# Mutating a nanobody against an alpha/beta hydrolase

The starting design was a 114-residue nanobody set against a largely helical face of an alpha/beta hydrolase from the PVC group of bacteria. Structures and effects on binding were all computed, not measured.

Target sequence, possibly a single domain: MRLPALAFVPEKPNGIATLYLHGTSMKADAAPGGPIEALVKQGQIVLAAELRGIGETETGHNKKVWGRVHFGQDVQEVFLAYLLGRSFVGMRVEDTVAWTQFLKTFQTTSNKPNELHLVAIGEAAIPALHTAALDPDLFRTVTLRNMLRTWEELAAATESHDQAVNVVHGALQHYDLPDLIEMAGAAKVKVLEPADPLGKTFASGN

Starting nanobody: QVQLQESGGGLVQAGGSLRLSCAASGSTISNYLVGWYRQAPGKQREFVAISRNKVSIYAGSVKGRFTISRDNAKNTVYLQMNSLEPEDTAVYYCNVIKDLTTYWGQGTQVTVSA

In silico complex, binder last:
Amino acid sequence: MRLPALAFVPEKPNGIATLYLHGTSMKADAAPGGPIEALVKQGQIVLAAELRGIGETETGHNKKVWGRVHFGQDVQEVFLAYLLGRSFVGMRVEDTVAWTQFLKTFQTTSNKPNELHLVAIGEAAIPALHTAALDPDLFRTVTLRNMLRTWEELAAATESHDQAVNVVHGALQHYDLPDLIEMAGAAKVKVLEPADPLGKTFASGN
Amino acid sequence: QVQLQESGGGLVQAGGSLRLSCAASGSTISNYLVGWYRQAPGKQREFVAISRNKVSIYAGSVKGRFTISRDNAKNTVYLQMNSLEPEDTAVYYCNVIKDLTTYWGQGTQVTVSA
């Protein structure tokens, strides 16, 4: 499956690249003066990519299209296949891995892979965090903005808003989102303006 | 390349204990996601336990009975299995994930008799 992306390539790439995953579209934050431009002005390549079900799927389409997730041999799917295989999170982890592999060598100025950073906002944050937890060497830093704080809060809530895409069925029997931050490496993960089940955001702790 | 070798399997009576070991060579594994998986005859391989940093995650069927641990000085991962049941009979495999690649051991047989 091919997913849309926009590549922002500076005049003199410095060997650093950011995978930028916004929960609404690849064009979010891409305006002049915005955070993507700021990274490019520093000499970073920025790949602004969409995950399955973002942009074109704001209404209802998730029911029709997404089958079981099948991770390849190189994606370490045994744990993820049991827990993520029928979730939008699992499909989006697969997409994130694919973009990560592409970006490692995209527009390199030497035979060295790019140093990778991950930025994920909104619905993209939980898939991005799962991806970072798989392998500590993928990203130098991970920035998660507006991520749901915990699945425990969601399970306890009497009301929630737009949380279906954030759920991995049965996962809370095994772990919660803070456990994944620890697995990914708390020192490299920056959580900004985390959100409750209603989408209300709070001040950052990191 | 990471190479993994399991040991410690065998035959044990129900209620007994075993400790599996998984020795790694070719790379240190201290910073990577490690895991134990098992496959009973005629069934799909299933996860048993995974761990990275201070977080360990267990399958519901083994939680409270099995403990994953590691000894970084020996570059080795362990699975302590207590209160074994016949349903735990399987080939047990360790793995590690590095550079989005899964490296598997050869497996060790665990047989739990009634």

Numbering runs sequentially along each chain, not by an antibody scheme. The binder's CDR1 and CDR3 met the target's acidic loop around D135 and D137, while CDR2 lay along H174, Y175, E182 and M183. Framework aromatics covered a hydrophobic helix bearing the target's V78, F79 and Y82.

Each variant was built on the best design so far, called the reference, and compared with it.

## 1. Y58->R

With Y58->R, the binder was predicted to hold the target more loosely. This CDR2 position kept its backbone hydrogen bond to target H174. Elsewhere, binder W104 gained packing on target E77, while binder L33 and V55 lost theirs on target L134 and D179. The local contacts do not explain the decline.

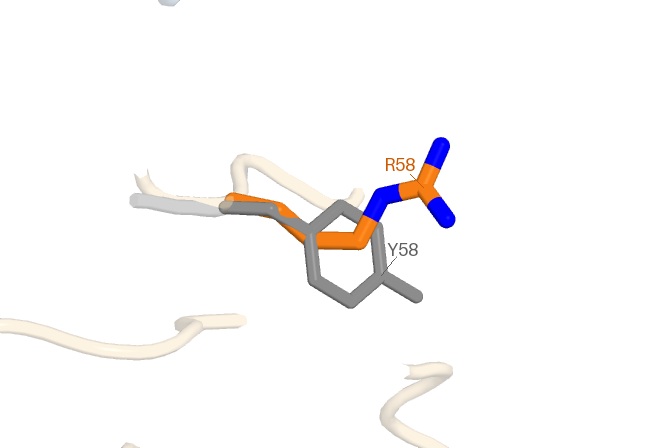
Y58->R, with the old side chain gray and the new one orange; target residues, blue in these close-ups, are too distant to appear here. The close-ups each come from a single predicted structure, whose polar contacts are dashed; the discussion ignores those that don't recur across predictions.

## 2. K54->L and L100->F

Predicted binding under K54->L and L100->F was severely impaired. In CDR2, K54 had only grazed target E182, whereas L100 in CDR3 had packed against target Q101 and L138 and made a backbone hydrogen bond to D135. The variant could not be placed reliably, and this pair alone could not show which mutation was responsible.

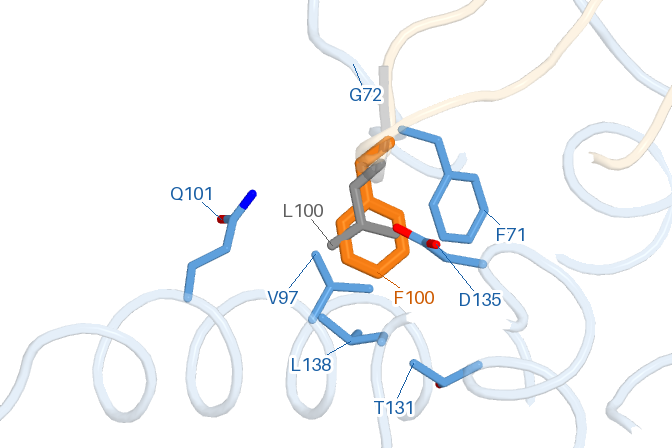
L100->F among target residues including V97, Q101, D135 and L138.

## 3. N53->D

With N53->D in place, the modelled binder underperformed the reference. The CDR2 asparagine had hydrogen-bonded to the backbone of target E182 and M183. Aspartate lost those bonds and brought a negative charge near E182, probably a poor trade for an amide that can donate hydrogen bonds. Binder R52 also lost its bond to the backbone of target A184.

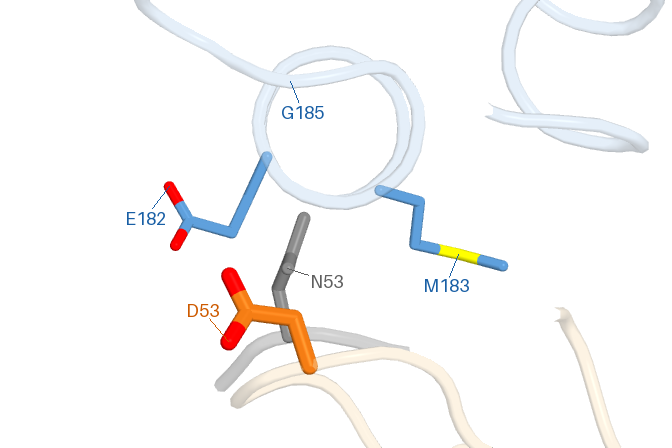
N53->D beside target E182, M183 and G185.

## 4. Y32->K and I57->L

Together, Y32->K and I57->L greatly weakened predicted binding. Y32 in CDR1 had rested on target P136 and D137, hydrogen-bonding to the latter, and I57 in CDR2 had packed against target H174, Y175 and M183. No trustworthy arrangement emerged, so the two effects could not be separated.

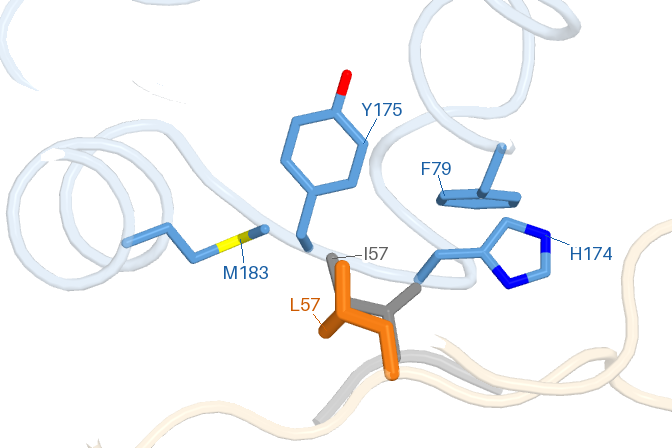
I57->L near target F79, H174, Y175 and M183.

## 5. L100->F

With L100->F alone, computed binding fell sharply, and the binder again had no dependable position. The space beside target Q101 and L138 may suit leucine's shape better than a broad, rigid ring. This mutation was enough to account for variant 2, leaving the effect of K54->L unknown.

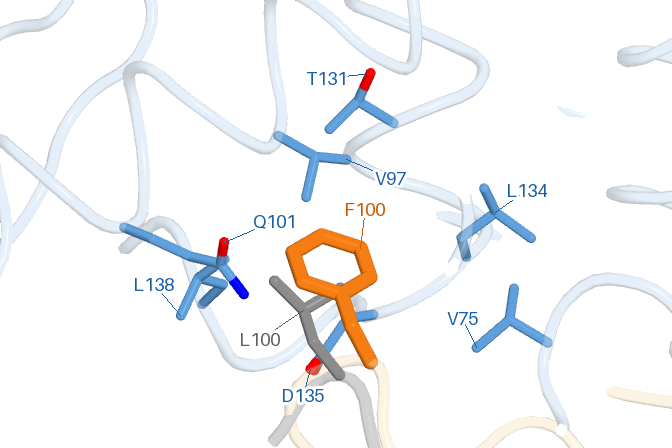
L100->F with target V97, Q101, L134, D135 and L138.

## 6. R52->N

The R52->N variant ranked far below the reference in predicted binding. The CDR2 arginine had packed on target P136 and M183 and hydrogen-bonded to the backbone of M183 and A184. With asparagine, the model settled on no convincing complex. Arginine's combination of reach and hydrogen-bond donors was probably what went missing.

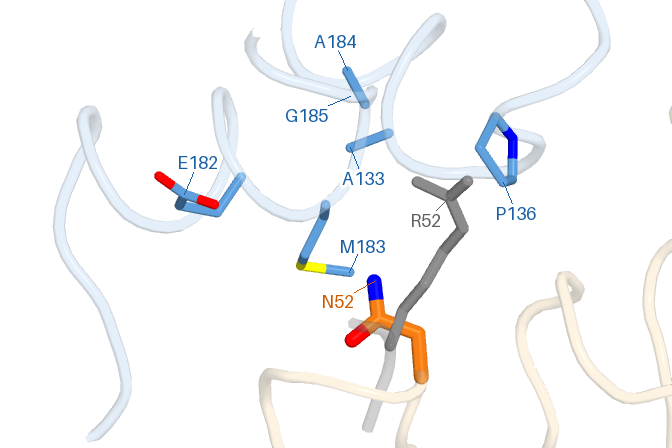
R52->N near target P136, M183 and A184.

## 7. D99->S

With D99->S, the binder was predicted to hold the target more tightly. The CDR3 aspartate had sat close to target D135 and D137, all of them negatively charged. Serine kept the backbone hydrogen bond to D135 and added a hydrogen bond to D137, apparently turning repulsion into a useful contact. This variant became the reference.

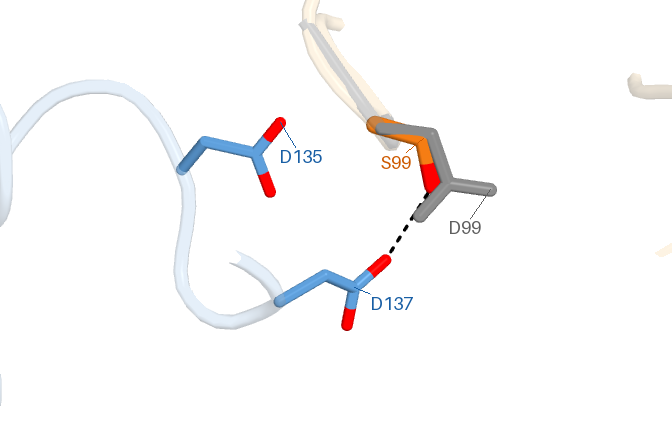
D99->S beside target D135 and D137.

## 8. N95->Y

Predicted binding under N95->Y was impaired. Asparagine, at the base of CDR3, had only brushed target V78. Tyrosine packed against it, as did binder W104. The added packing looks favorable and does not explain the result, a reminder that more contact need not mean a better design.

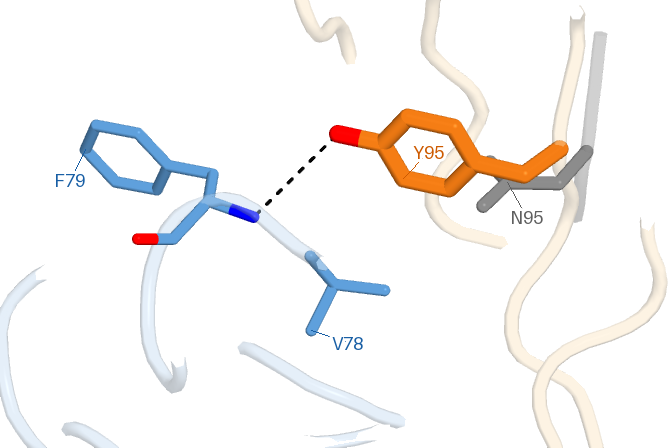
N95->Y next to target V78 and F79.

## 9. L100->Q

With L100->Q in place, the modelled binder fell short of the reference. Glutamine stayed against target L138 and hydrogen-bonded to target K104, but gave up leucine's packing on V97 and Q101 and its backbone bond to D135. The whole binder shifted, and its Y32 lost contacts with target P136 and D137. Leucine's nonpolar shape seems to help seat CDR3.

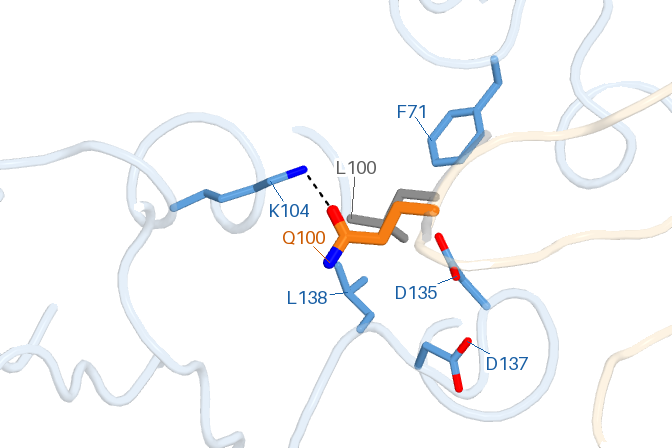
L100->Q near target K104, D135 and L138, with the old binder laid onto the new pose.

## 10. Y32->R and T101->N

Together, Y32->R and T101->N strengthened predicted binding. The CDR1 arginine still packed on target P136 and now formed salt bridges with D135 and D137. Position 101 in the binder's CDR3 made no lasting contact before or after. Elsewhere, binder R52, I97 and W104 gained packing on target A133, D135 and V78, respectively.

Charge pairing is a plausible contributor, but neither mutation was tested alone, and lysine at 32 had been part of a much poorer pair in variant 4. Both mutations joined D99->S in the new reference.

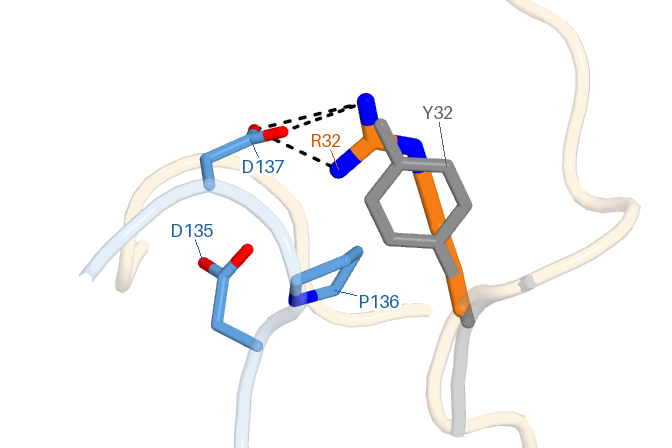
Y32->R against target D135, P136 and D137.

## 11. R52->H

With R52->H in place, computed binding dropped steeply. In the updated reference, the arginine hydrogen-bonded to the backbone of target A132, A133 and M183, despite the nearby positive charge of K188. Histidine gave no reliable complex. Like asparagine, it is probably too short to bridge these stretches of the target.

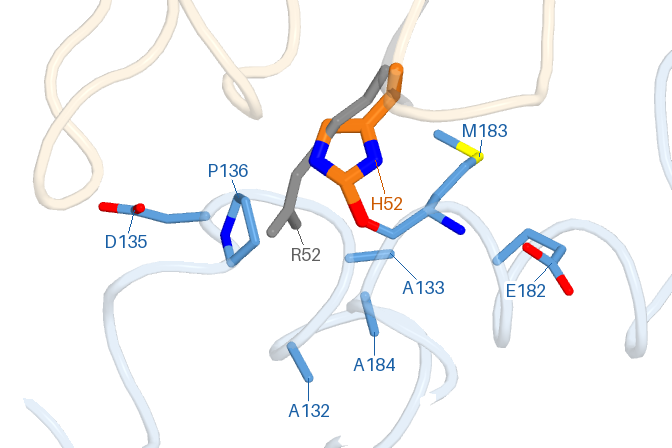
R52->H near target A132, A133, P136 and M183.

## 12. T102->L

The T102->L variant roughly matched the reference in predicted binding. The CDR3 threonine had packed on target D74 and hydrogen-bonded to its backbone. Leucine lost the bond but packed on both D74 and V78, perhaps an even exchange. The reference kept threonine.

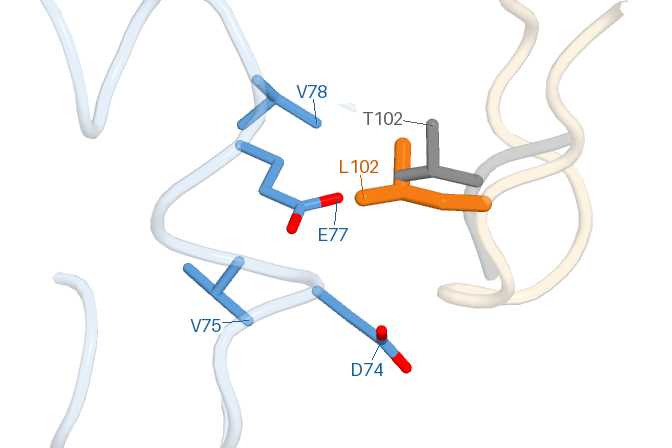
T102->L beside target D74, V75, E77 and V78.

## 13. N53->K and L100->I

With N53->K and L100->I, the binder was predicted to hold the target far more loosely. The pair replaced the amide bonded to the backbone of target E182 and M183, and moved the branch point of the side chain facing Q101 and L138. The binder's placement became uncertain, and either mutation could have been responsible.

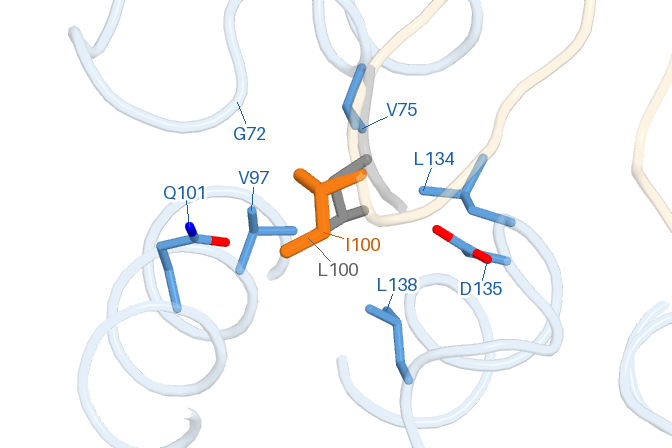
L100->I with target V97, Q101, D135 and L138.

## 14. R52->I and V55->I

Predicted binding under R52->I and V55->I was badly impaired, with no credible complex. Isoleucine at 52 cannot donate side-chain hydrogen bonds to the target backbone, which makes it a suspect. However, the other mutation added bulk where V55 had packed on target D179, E182 and M183, and may also have contributed.

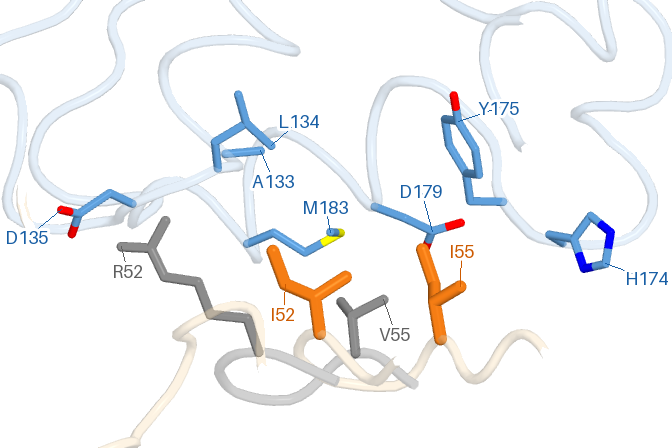
R52->I and V55->I near target A133, D179 and M183.

## 15. R52->M and I97->V

With R52->M and I97->V in place, the modelled binder trailed the reference by a wide margin. Methionine still packed on target P136 and M183 but made none of arginine's hydrogen bonds. In CDR3, I97 had packed on target V78 and D135, whereas valine only skimmed V78 and L134. Length alone may not suffice at 52, although the smaller residue at 97 clouds that inference.

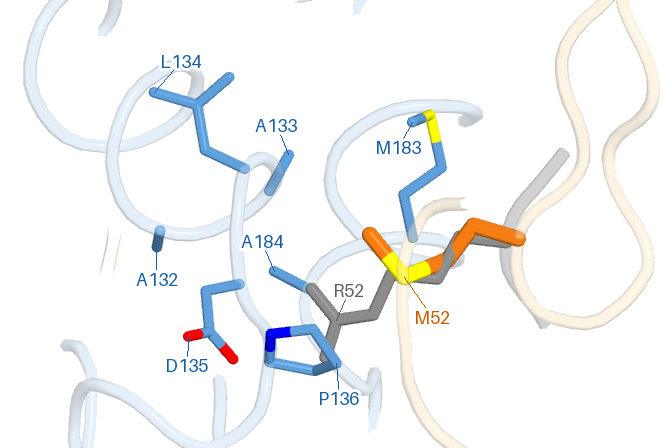
R52->M among target A132, A133, P136 and M183.

## 16. I57->F and Y58->F

Together, I57->F and Y58->F greatly weakened predicted binding. F57 extended its packing beyond target H174 and Y175 to D179 and M183, and F58 kept the backbone bond to H174. In the binder's framework, however, Y37 and R45 lost contacts with target Y82, and F47 with L83. The altered CDR2 may have loosened the framework's fit, but neither mutation was isolated.

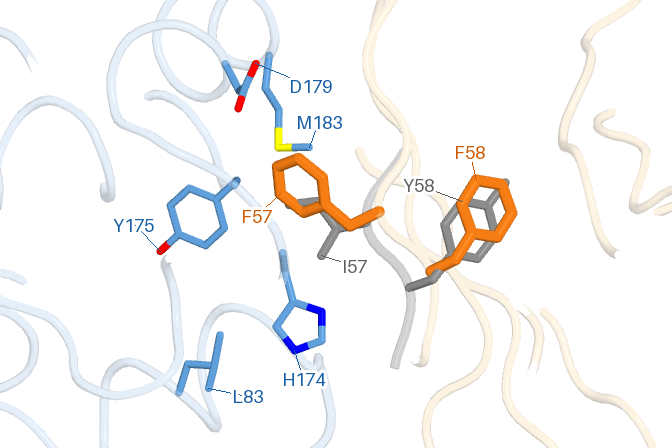
I57->F and Y58->F near target H174, Y175, D179 and M183.

## 17. I50->Y and R52->E

With I50->Y and R52->E in place, computed binding fell sharply, and no dependable arrangement remained. Tyrosine enlarged the CDR2 side chain that had packed on target F79. Glutamate put a negative hydrogen-bond acceptor where arginine had bonded to the target backbone. Either change could have disrupted the fit.

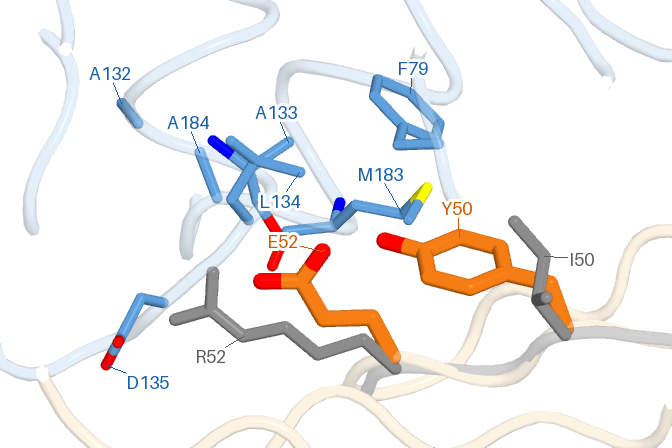
R52->E and I50->Y near target F79, A133 and M183, with the variant laid onto the earlier design's pose.

## What this target wants

The best design was variant 10, carrying Y32->R, D99->S and T101->N. Its predicted binding was far better than the starting design's, and its interface was modelled with confidence.

Final nanobody: QVQLQESGGGLVQAGGSLRLSCAASGSTISNRLVGWYRQAPGKQREFVAISRNKVSIYAGSVKGRFTISRDNAKNTVYLQMNSLEPEDTAVYYCNVIKSLNTYWGQGTQVTVSA

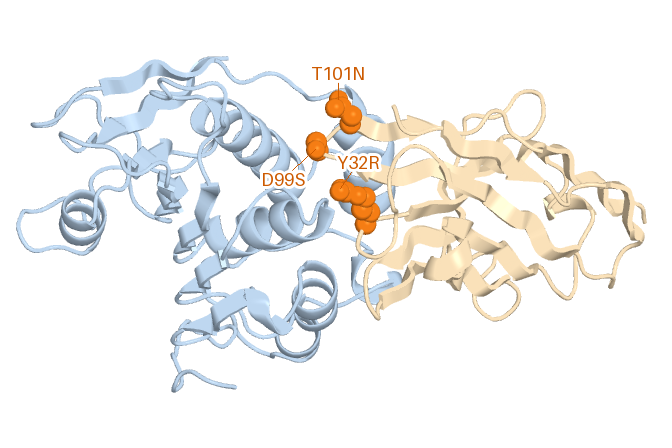
The final complex, with the target pale blue, the binder pale orange and the side chains that differ from the start as orange spheres.

The predictions favor a binder that complements the target's acidic D135 and D137, with a small, neutral hydrogen-bond donor at binder position 99 and arginine at 32, the latter tested only alongside N101. They also favor keeping R52 and N53 to bond with the target backbone, and leucine at 100 to fit against target Q101 and L138. Every variant that replaced one of these three did worse.

The best model rested on hydrophobic packing too, with binder Y37, F47, I50 and W104 covering the target's V78 to L83 stretch, and V55 and I57 lying against its H174 to M183 stretch. Binder position 102 accepted either threonine or leucine. The predictions argue against acidic side chains at 53 or 99, arginine at 58, and aromatic bulk at 95 or 100.